Biochemist: A phenylalanine sits among the polar side chains of this site, on a PIN domain nucleic acid-binding protein from Cyanophyceae.

The target sequence is: MSIWILDTDCVSLFQRGNLEIVRRLNSVESNEIAITIITVEEQMRGRFQVIRRAASNELASAYQKLQVTFDSLKSFNVLSFTTEAQEIYTDLIHQKLKVGRQDLRIAAIALSMNKILVTRNNQDFSQVSNLFLENWTL

The starting minibinder, 94 residues long, is: SKDKEKAELVLDALFKPLANGYVLPGLVNGEFEDEFWKKYLPKAAELLAEKPKKYLKEDVIEKFKKKGISKEEAIKKIKEILEKAKKYLEKEKQ

In silico complex, binder last:
Amino acid sequence: MSIWILDTDCVSLFQRGNLEIVRRLNSVESNEIAITIITVEEQMRGRFQVIRRAASNELASAYQKLQVTFDSLKSFNVLSFTTEAQEIYTDLIHQKLKVGRQDLRIAAIALSMNKILVTRNNQDFSQVSNLFLENWTL
Amino acid sequence: SKDKEKAELVLDALFKPLANGYVLPGLVNGEFEDEFWKKYLPKAAELLAEKPKKYLKEDVIEKFKKKGISKEEAIKKIKEILEKAKKYLEKEKQ
Repeated sequence: MSIWILDTDCVSLFQRGNLEIVRRLNSVESNEIAITIITVEEQMRGRFQVIRRAASNELASAYQKLQVTFDSLKSFNVLSFTTEAQEIYTDLIHQKLKVGRQDLRIAAIALSMNKILVTRNNQDFSQVSNLFLENWTL
Repeated sequence: SKDKEKAELVLDALFKPLANGYVLPGLVNGEFEDEFWKKYLPKAAELLAEKPKKYLKEDVIEKFKKKGISKEEAIKKIKEILEKAKKYLEKEKQ
């Protein structure tokens, strides 16, 4: 049962081998960690752009990046954007917070499931009431 | 040596996520988060090639065993990651 949700930035840090994130992930059971479908959307969108821009002699590399990204994301527990999360998100955007919409969707998922959000952006996410935060790069 | 100690940290950071069932990410976007990796990754590859079983710790072996992954398979996967990373670093110098 997951306890912590990594935001998109922290998933990227892990994928790039950030030693602080790796150490913390290794200190807990893998079933205690989740990511959201929002992070999946964000990273897949980036890979689709790489493929769209690739010359024919770059296609193998572009699709390799997509394959590795898909395999990496699939190795996590991925949380859905449920109707409960949607209702929370709607309340959050009505508050006019200075937080990007994708980040508010992640926050809504975390709130809907009462999970801790792991992020480096405490400044933005602390605007979200009742959201528990940890920074694993400290 | 200090270089050896740092390279051993690289090996540990690769084996543990793999044992936890993660697909190891160092090459997903072609960039390393920390210059530490670029500096010590070649030495880590040398150490693993010379004495493959030395750097696989007992607690990690047990996690691999739970997932049905042998020591030899784990070492092979890490060698593949290191070789891909070395090739990436060589392209960056070009």

How do the two meet?

Structural biologist: The structures and outcomes here are all computed predictions, not measurements. The binder's first helix lies against target Phe14 and Asn26. The following loop, second helix and next loop reach target Phe76, Ser72, Gln15 and Arg16, and the third helix covers target Leu19. Each candidate alters the running best binder and is compared with it.

Biochemist: What happens with Phe32Ile + Glu33Gly + Lys84Glu?

Structural biologist: The combination is computed to be unfavorable. In the starting binder, loop residue Glu33 forms a salt bridge and a backbone hydrogen bond with target Arg16, while Phe32 and fifth-helix Lys84 only graze the target. Glycine removes the charge and may loosen the loop, but the candidate cannot be placed reliably, and no change is isolated.

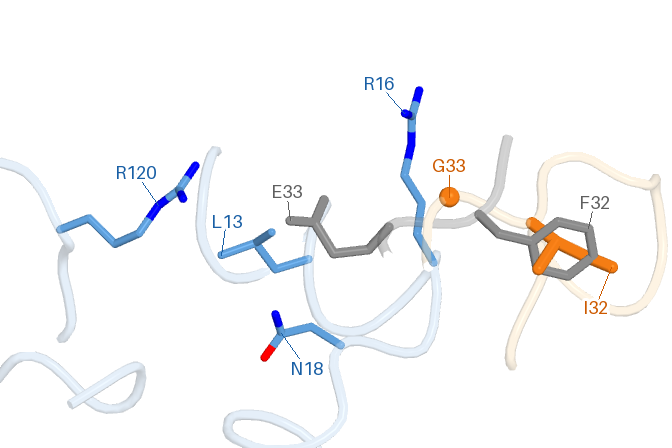
Glu33Gly and Phe32Ile, with old side chains in gray and new in orange, near target Leu13, Arg16, Asn18 and Arg120 in blue. Only one of the repeated predictions is pictured each time, with dashes for its possible hydrogen bonds; the text goes by what most predictions agree on, which may be fewer bonds.

Biochemist: And Tyr22Ser + Glu33Gln, both in loops?

Structural biologist: That pair is predicted to be strongly deleterious. Binder Tyr22 rests against target Phe14, Leu25, Ser30 and Phe76, a largely hydrophobic patch that serine is probably too small to cover. Glutamine also gives up the charge facing target Arg16. The binding arrangement becomes uncertain, and either loss could contribute.

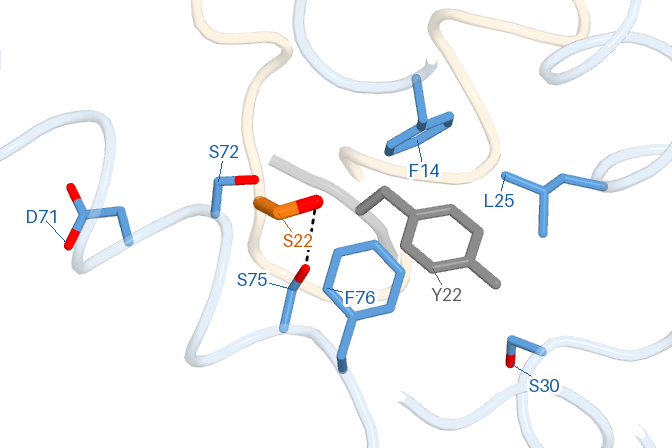
Tyr22Ser beside target Phe14, Leu25, Ser30 and Phe76.

Biochemist: How about Tyr22Lys + Val23Ser?

Structural biologist: The calculation strongly disfavors it, so the start remains the running best. The binder loses its aromatic ring and the neighboring valine that touches target Ser72. No dependable complex emerges, but lysine's charge would plausibly be costly to bury against target Phe14 and Phe76.

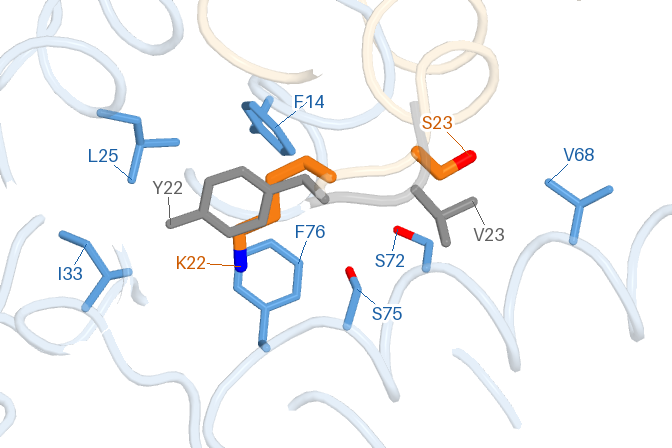
Tyr22Lys + Val23Ser, overlaid on the earlier design's pose, with target Phe14, Leu25, Ser72 and Phe76.

Biochemist: What does Ala13Ile do in the first helix?

Structural biologist: It is predicted to be beneficial and becomes the running best. Alanine scarcely reaches target Leu19 and Val22, whereas isoleucine settles against Val22 and its backbone hydrogen-bonds to target Asn26. The larger hydrophobic group probably fills spare room. Other contacts appear too, including a salt bridge from binder Lys63 to target Glu29.

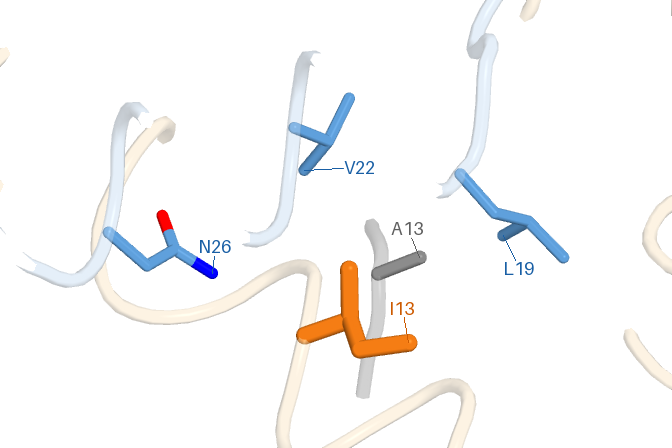
Ala13Ile facing target Leu19, Val22 and Asn26.

Biochemist: And Leu24Tyr, in the loop after that helix?

Structural biologist: This change is computed to be highly unfavorable. Binder Leu24 leans on target Phe14, and with tyrosine the binder has no well-defined placement. My inference is that the space suits a compact aliphatic side chain better than a long, rigid ring with a hydroxyl.

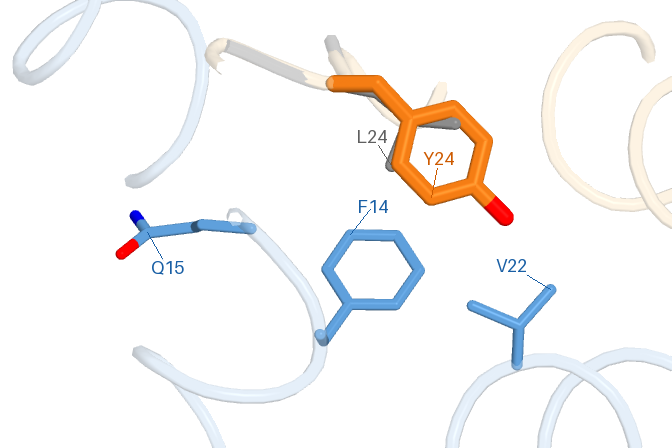
Leu24Tyr with target Phe14, Gln15 and Val22.

Biochemist: How does Pro17Met + Val28Lys + Glu33Tyr fare?

Structural biologist: It is favored by the calculation, and all three changes carry forward. In the running best, binder Pro17 touches target Asn26; methionine also reaches target Phe14 and Val22, and removing proline may regularize the first helix. Second-helix Lys28 meets target Val68 as valine does, while binder Tyr33 loses the backbone hydrogen bond to target Arg16. Elsewhere, binder Asn20 gains a hydrogen bond to target Asn26, and binder Glu31 pairs with target Lys65. No single change can take the credit.

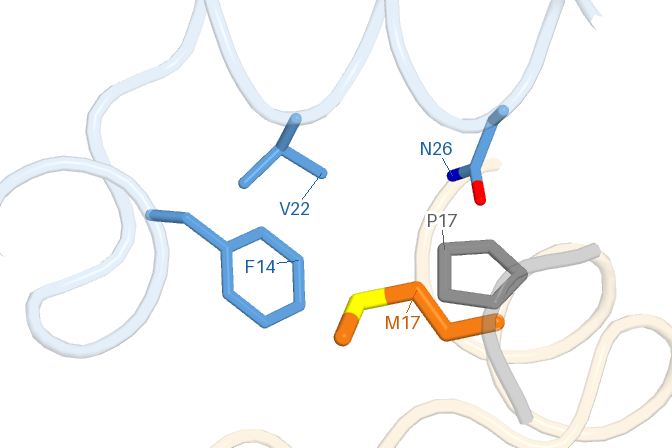
Pro17Met beside target Phe14, Val22 and Asn26.

Biochemist: What about Tyr22Asn alone?

Structural biologist: It is predicted to be severely deleterious, and the complex is no longer reliably defined. This time the tyrosine is isolated. A short polar amide apparently cannot replace the broad ring against target Phe14, Leu25 and Phe76, which also fits the serine and lysine candidates.

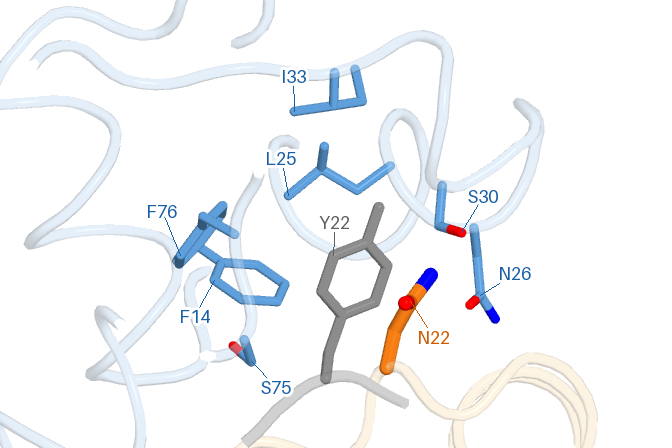
Tyr22Asn among target Phe14, Leu25, Ser30 and Phe76.

Biochemist: Back in the first helix, what of Ile13Leu + Met17Ser?

Structural biologist: The pair is predicted to be neutral and is not kept. Binder Ile13 now touches the target only lightly, and leucine sits more closely against target Val22 and Arg23. Serine exchanges methionine's packing for a hydrogen bond to target Asn26. Gains and losses may cancel.

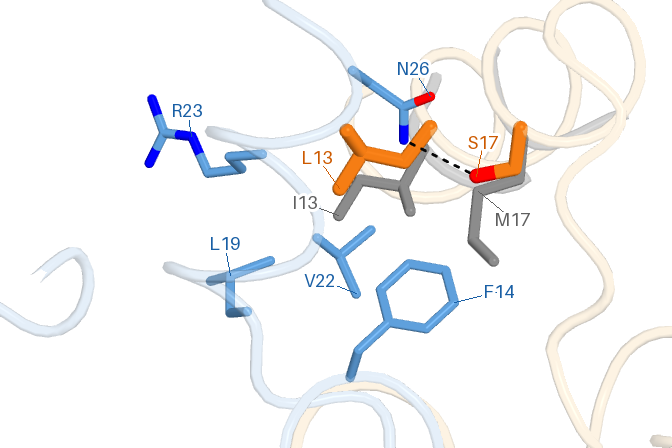
Ile13Leu + Met17Ser opposite target Phe14, Val22, Arg23 and Asn26.

Biochemist: And Glu31Gln + Phe32Trp, in the loop after the second helix?

Structural biologist: The calculation is essentially indifferent, so the running best stands. Glutamine gives up binder Glu31's salt bridges to target Arg47 and Lys65, and neither ring at binder position 32 holds a consistent contact. Those bridges may be worth little, as is common for charges exposed to water.

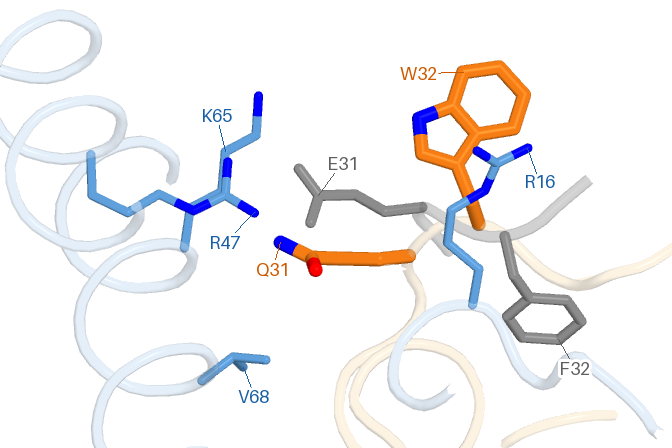
Glu31Gln + Phe32Trp near target Arg16, Arg47, Lys65 and Val68.

Biochemist: What comes of Met17Thr + Glu31Asp?

Structural biologist: It is computed to be favorable, giving a new running best. Threonine trades methionine's packing for a hydrogen bond to target Asn26. The shorter aspartate leaves target Arg47 and Lys65 and brushes target Arg16. Meanwhile binder Tyr33 gains a backbone hydrogen bond to that arginine and contacts with target Leu13 and Asn18. A better-seated loop could explain the gain, though the two changes are not separated.

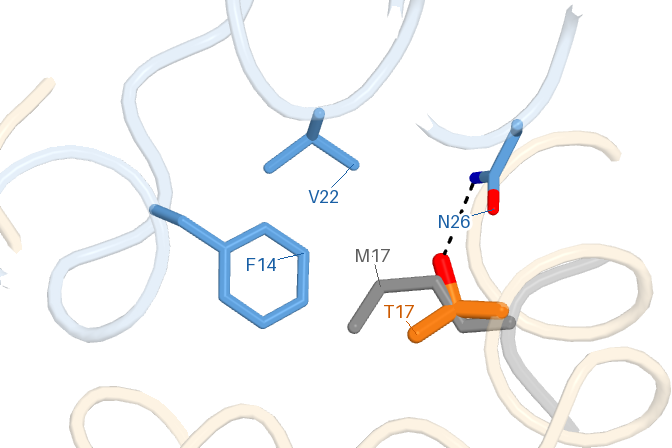
Met17Thr with target Phe14, Val22 and Asn26.

Biochemist: How does Tyr33Trp compare?

Structural biologist: It is predicted to be neutral, and tyrosine stays. Tryptophan keeps the packing and backbone hydrogen bond with target Arg16 but lets go of target Leu13 and Asn18, suggesting that those side contacts are dispensable.

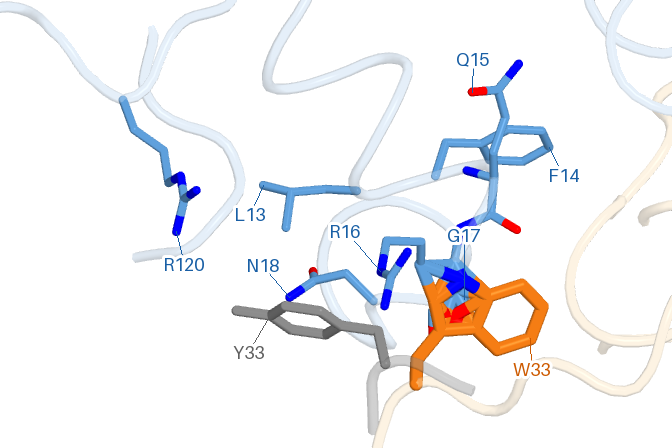
Tyr33Trp beside target Leu13, Arg16, Gly17 and Asn18.

Biochemist: And Lys63Tyr, in the fourth helix?

Structural biologist: That is heavily disfavored by the calculation. Both side chains merely skim target Glu29, so the contacts do not explain the drop. Losing a positive charge near that glutamate is one possibility.

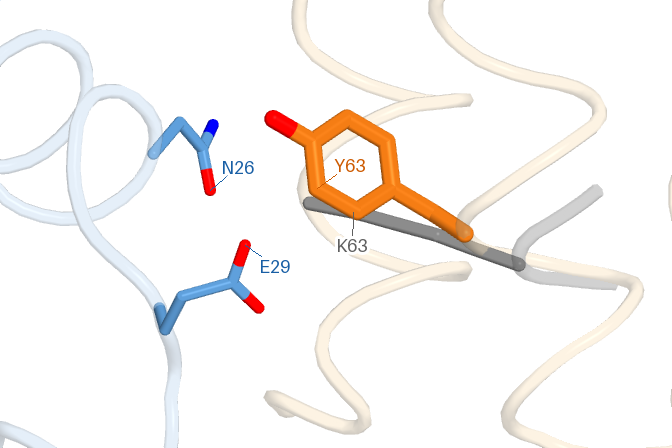
Lys63Tyr near target Asn26 and Glu29.

Biochemist: What about Thr17His + Val23Leu?

Structural biologist: Together they are computed to be very unfavorable. Histidine keeps the hydrogen bond to target Asn26 and adds contact with target Phe14 and Val22, while leucine meets target Asp71 and Ser72 as valine does. Neighboring contacts shift, and binder Asn20 loses its own bond to target Asn26. The added bulk may displace the binder, but neither change can be singled out.

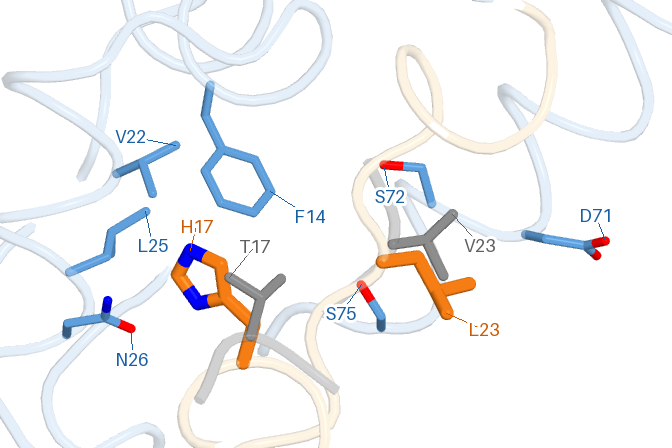
Thr17His + Val23Leu with target Phe14, Val22, Asn26, Asp71 and Ser72.

Biochemist: How does Leu9Glu + Lys28Val turn out?

Structural biologist: This candidate is predicted to be beneficial and takes over as the running best. First-helix Leu9 hardly reaches target Arg23, whereas glutamate forms a salt bridge with it. Binder position 28 returns to valine, which, like the lysine at this stage, only grazes target Val68. The new charge pair is a plausible reason, although the valine may contribute.

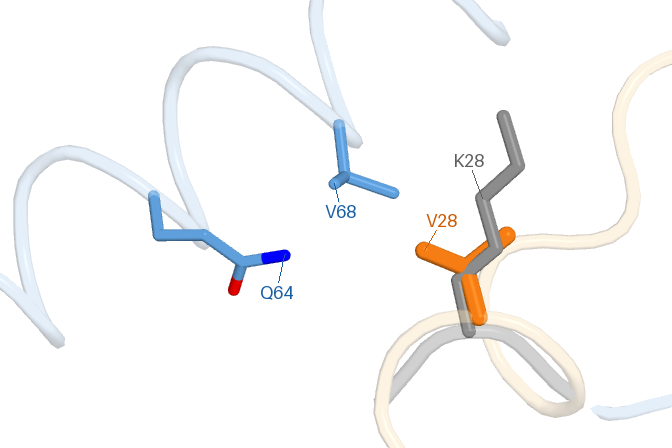
Lys28Val facing target Gln64 and Val68.

Biochemist: And Lys16Ile + Tyr33Leu?

Structural biologist: The computed effect is neutral, so neither is adopted. Isoleucine, in the first helix, lies against target Asn26 just as lysine does. Leucine keeps target Leu13 and Arg16 in contact, backbone hydrogen bond included, so an aromatic ring seems unnecessary at binder position 33.

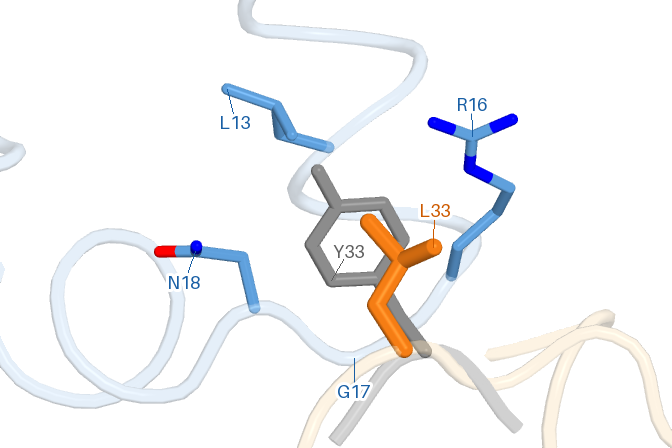
Tyr33Leu near target Leu13, Arg16, Gly17 and Asn18.

Biochemist: What does Tyr33Asp + Lys84Leu do?

Structural biologist: The calculation neither favors nor disfavors it, and the running best is unchanged. Aspartate swaps contact with target Leu13 and Asn18 for a salt bridge to target Arg16, again preserving the backbone hydrogen bond. Binder position 84 makes no lasting contact with either side chain.

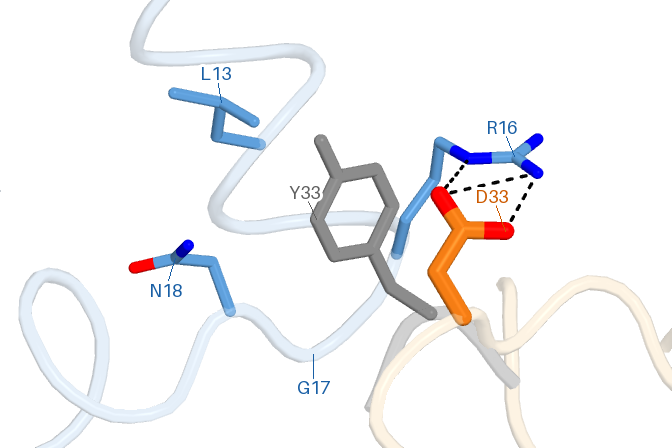
Tyr33Asp with target Leu13, Arg16, Gly17 and Asn18.

Biochemist: Which design is best overall?

Structural biologist: The one differing from the start by Leu9Glu + Ala13Ile + Pro17Thr + Glu31Asp + Glu33Tyr. It is computed to be far more favorable than the start, with a confidently predicted interface in which binder Asp31 forms a salt bridge with target Arg16.

Its sequence is: SKDKEKAEEVLDILFKTLANGYVLPGLVNGDFYDEFWKKYLPKAAELLAEKPKKYLKEDVIEKFKKKGISKEEAIKKIKEILEKAKKYLEKEKQ

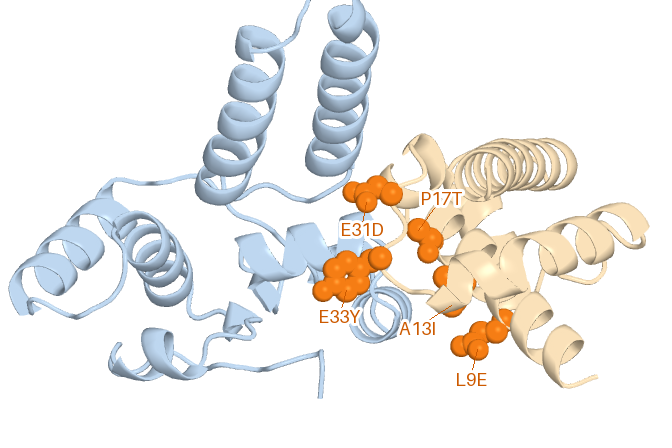
The whole final complex, with the target pale blue, the binder pale orange and side chains that differ from the start as orange spheres.

Biochemist: So what does this target want from a binder?

Structural biologist: The predictions favor hydrophobic cover around target Phe14, supplied by binder Tyr22 and Leu24. Along the binder's first helix, they favor an aliphatic residue larger than alanine at 13. The best design also has Thr17 and Asn20 hydrogen-bonding to target Asn26, and acids at binder positions 9 and 31 facing target Arg23 and Arg16, though the threonine and both acids arrive in combinations.

Binder Gly26 and Tyr33 pair backbone to backbone with target Gln15 and Arg16, which may be why binder position 33 also accepts tryptophan, leucine or aspartate. Binder Phe36 and Trp37 cover target Leu19, but no candidate varies them.

The predictions argue against small polar or charged residues at binder position 22, and against tyrosine at 24 or 63. They also disfavor binder His17 together with Leu23, while glycine and glutamine at 33 appear only in disfavored combinations, so their own effects remain open.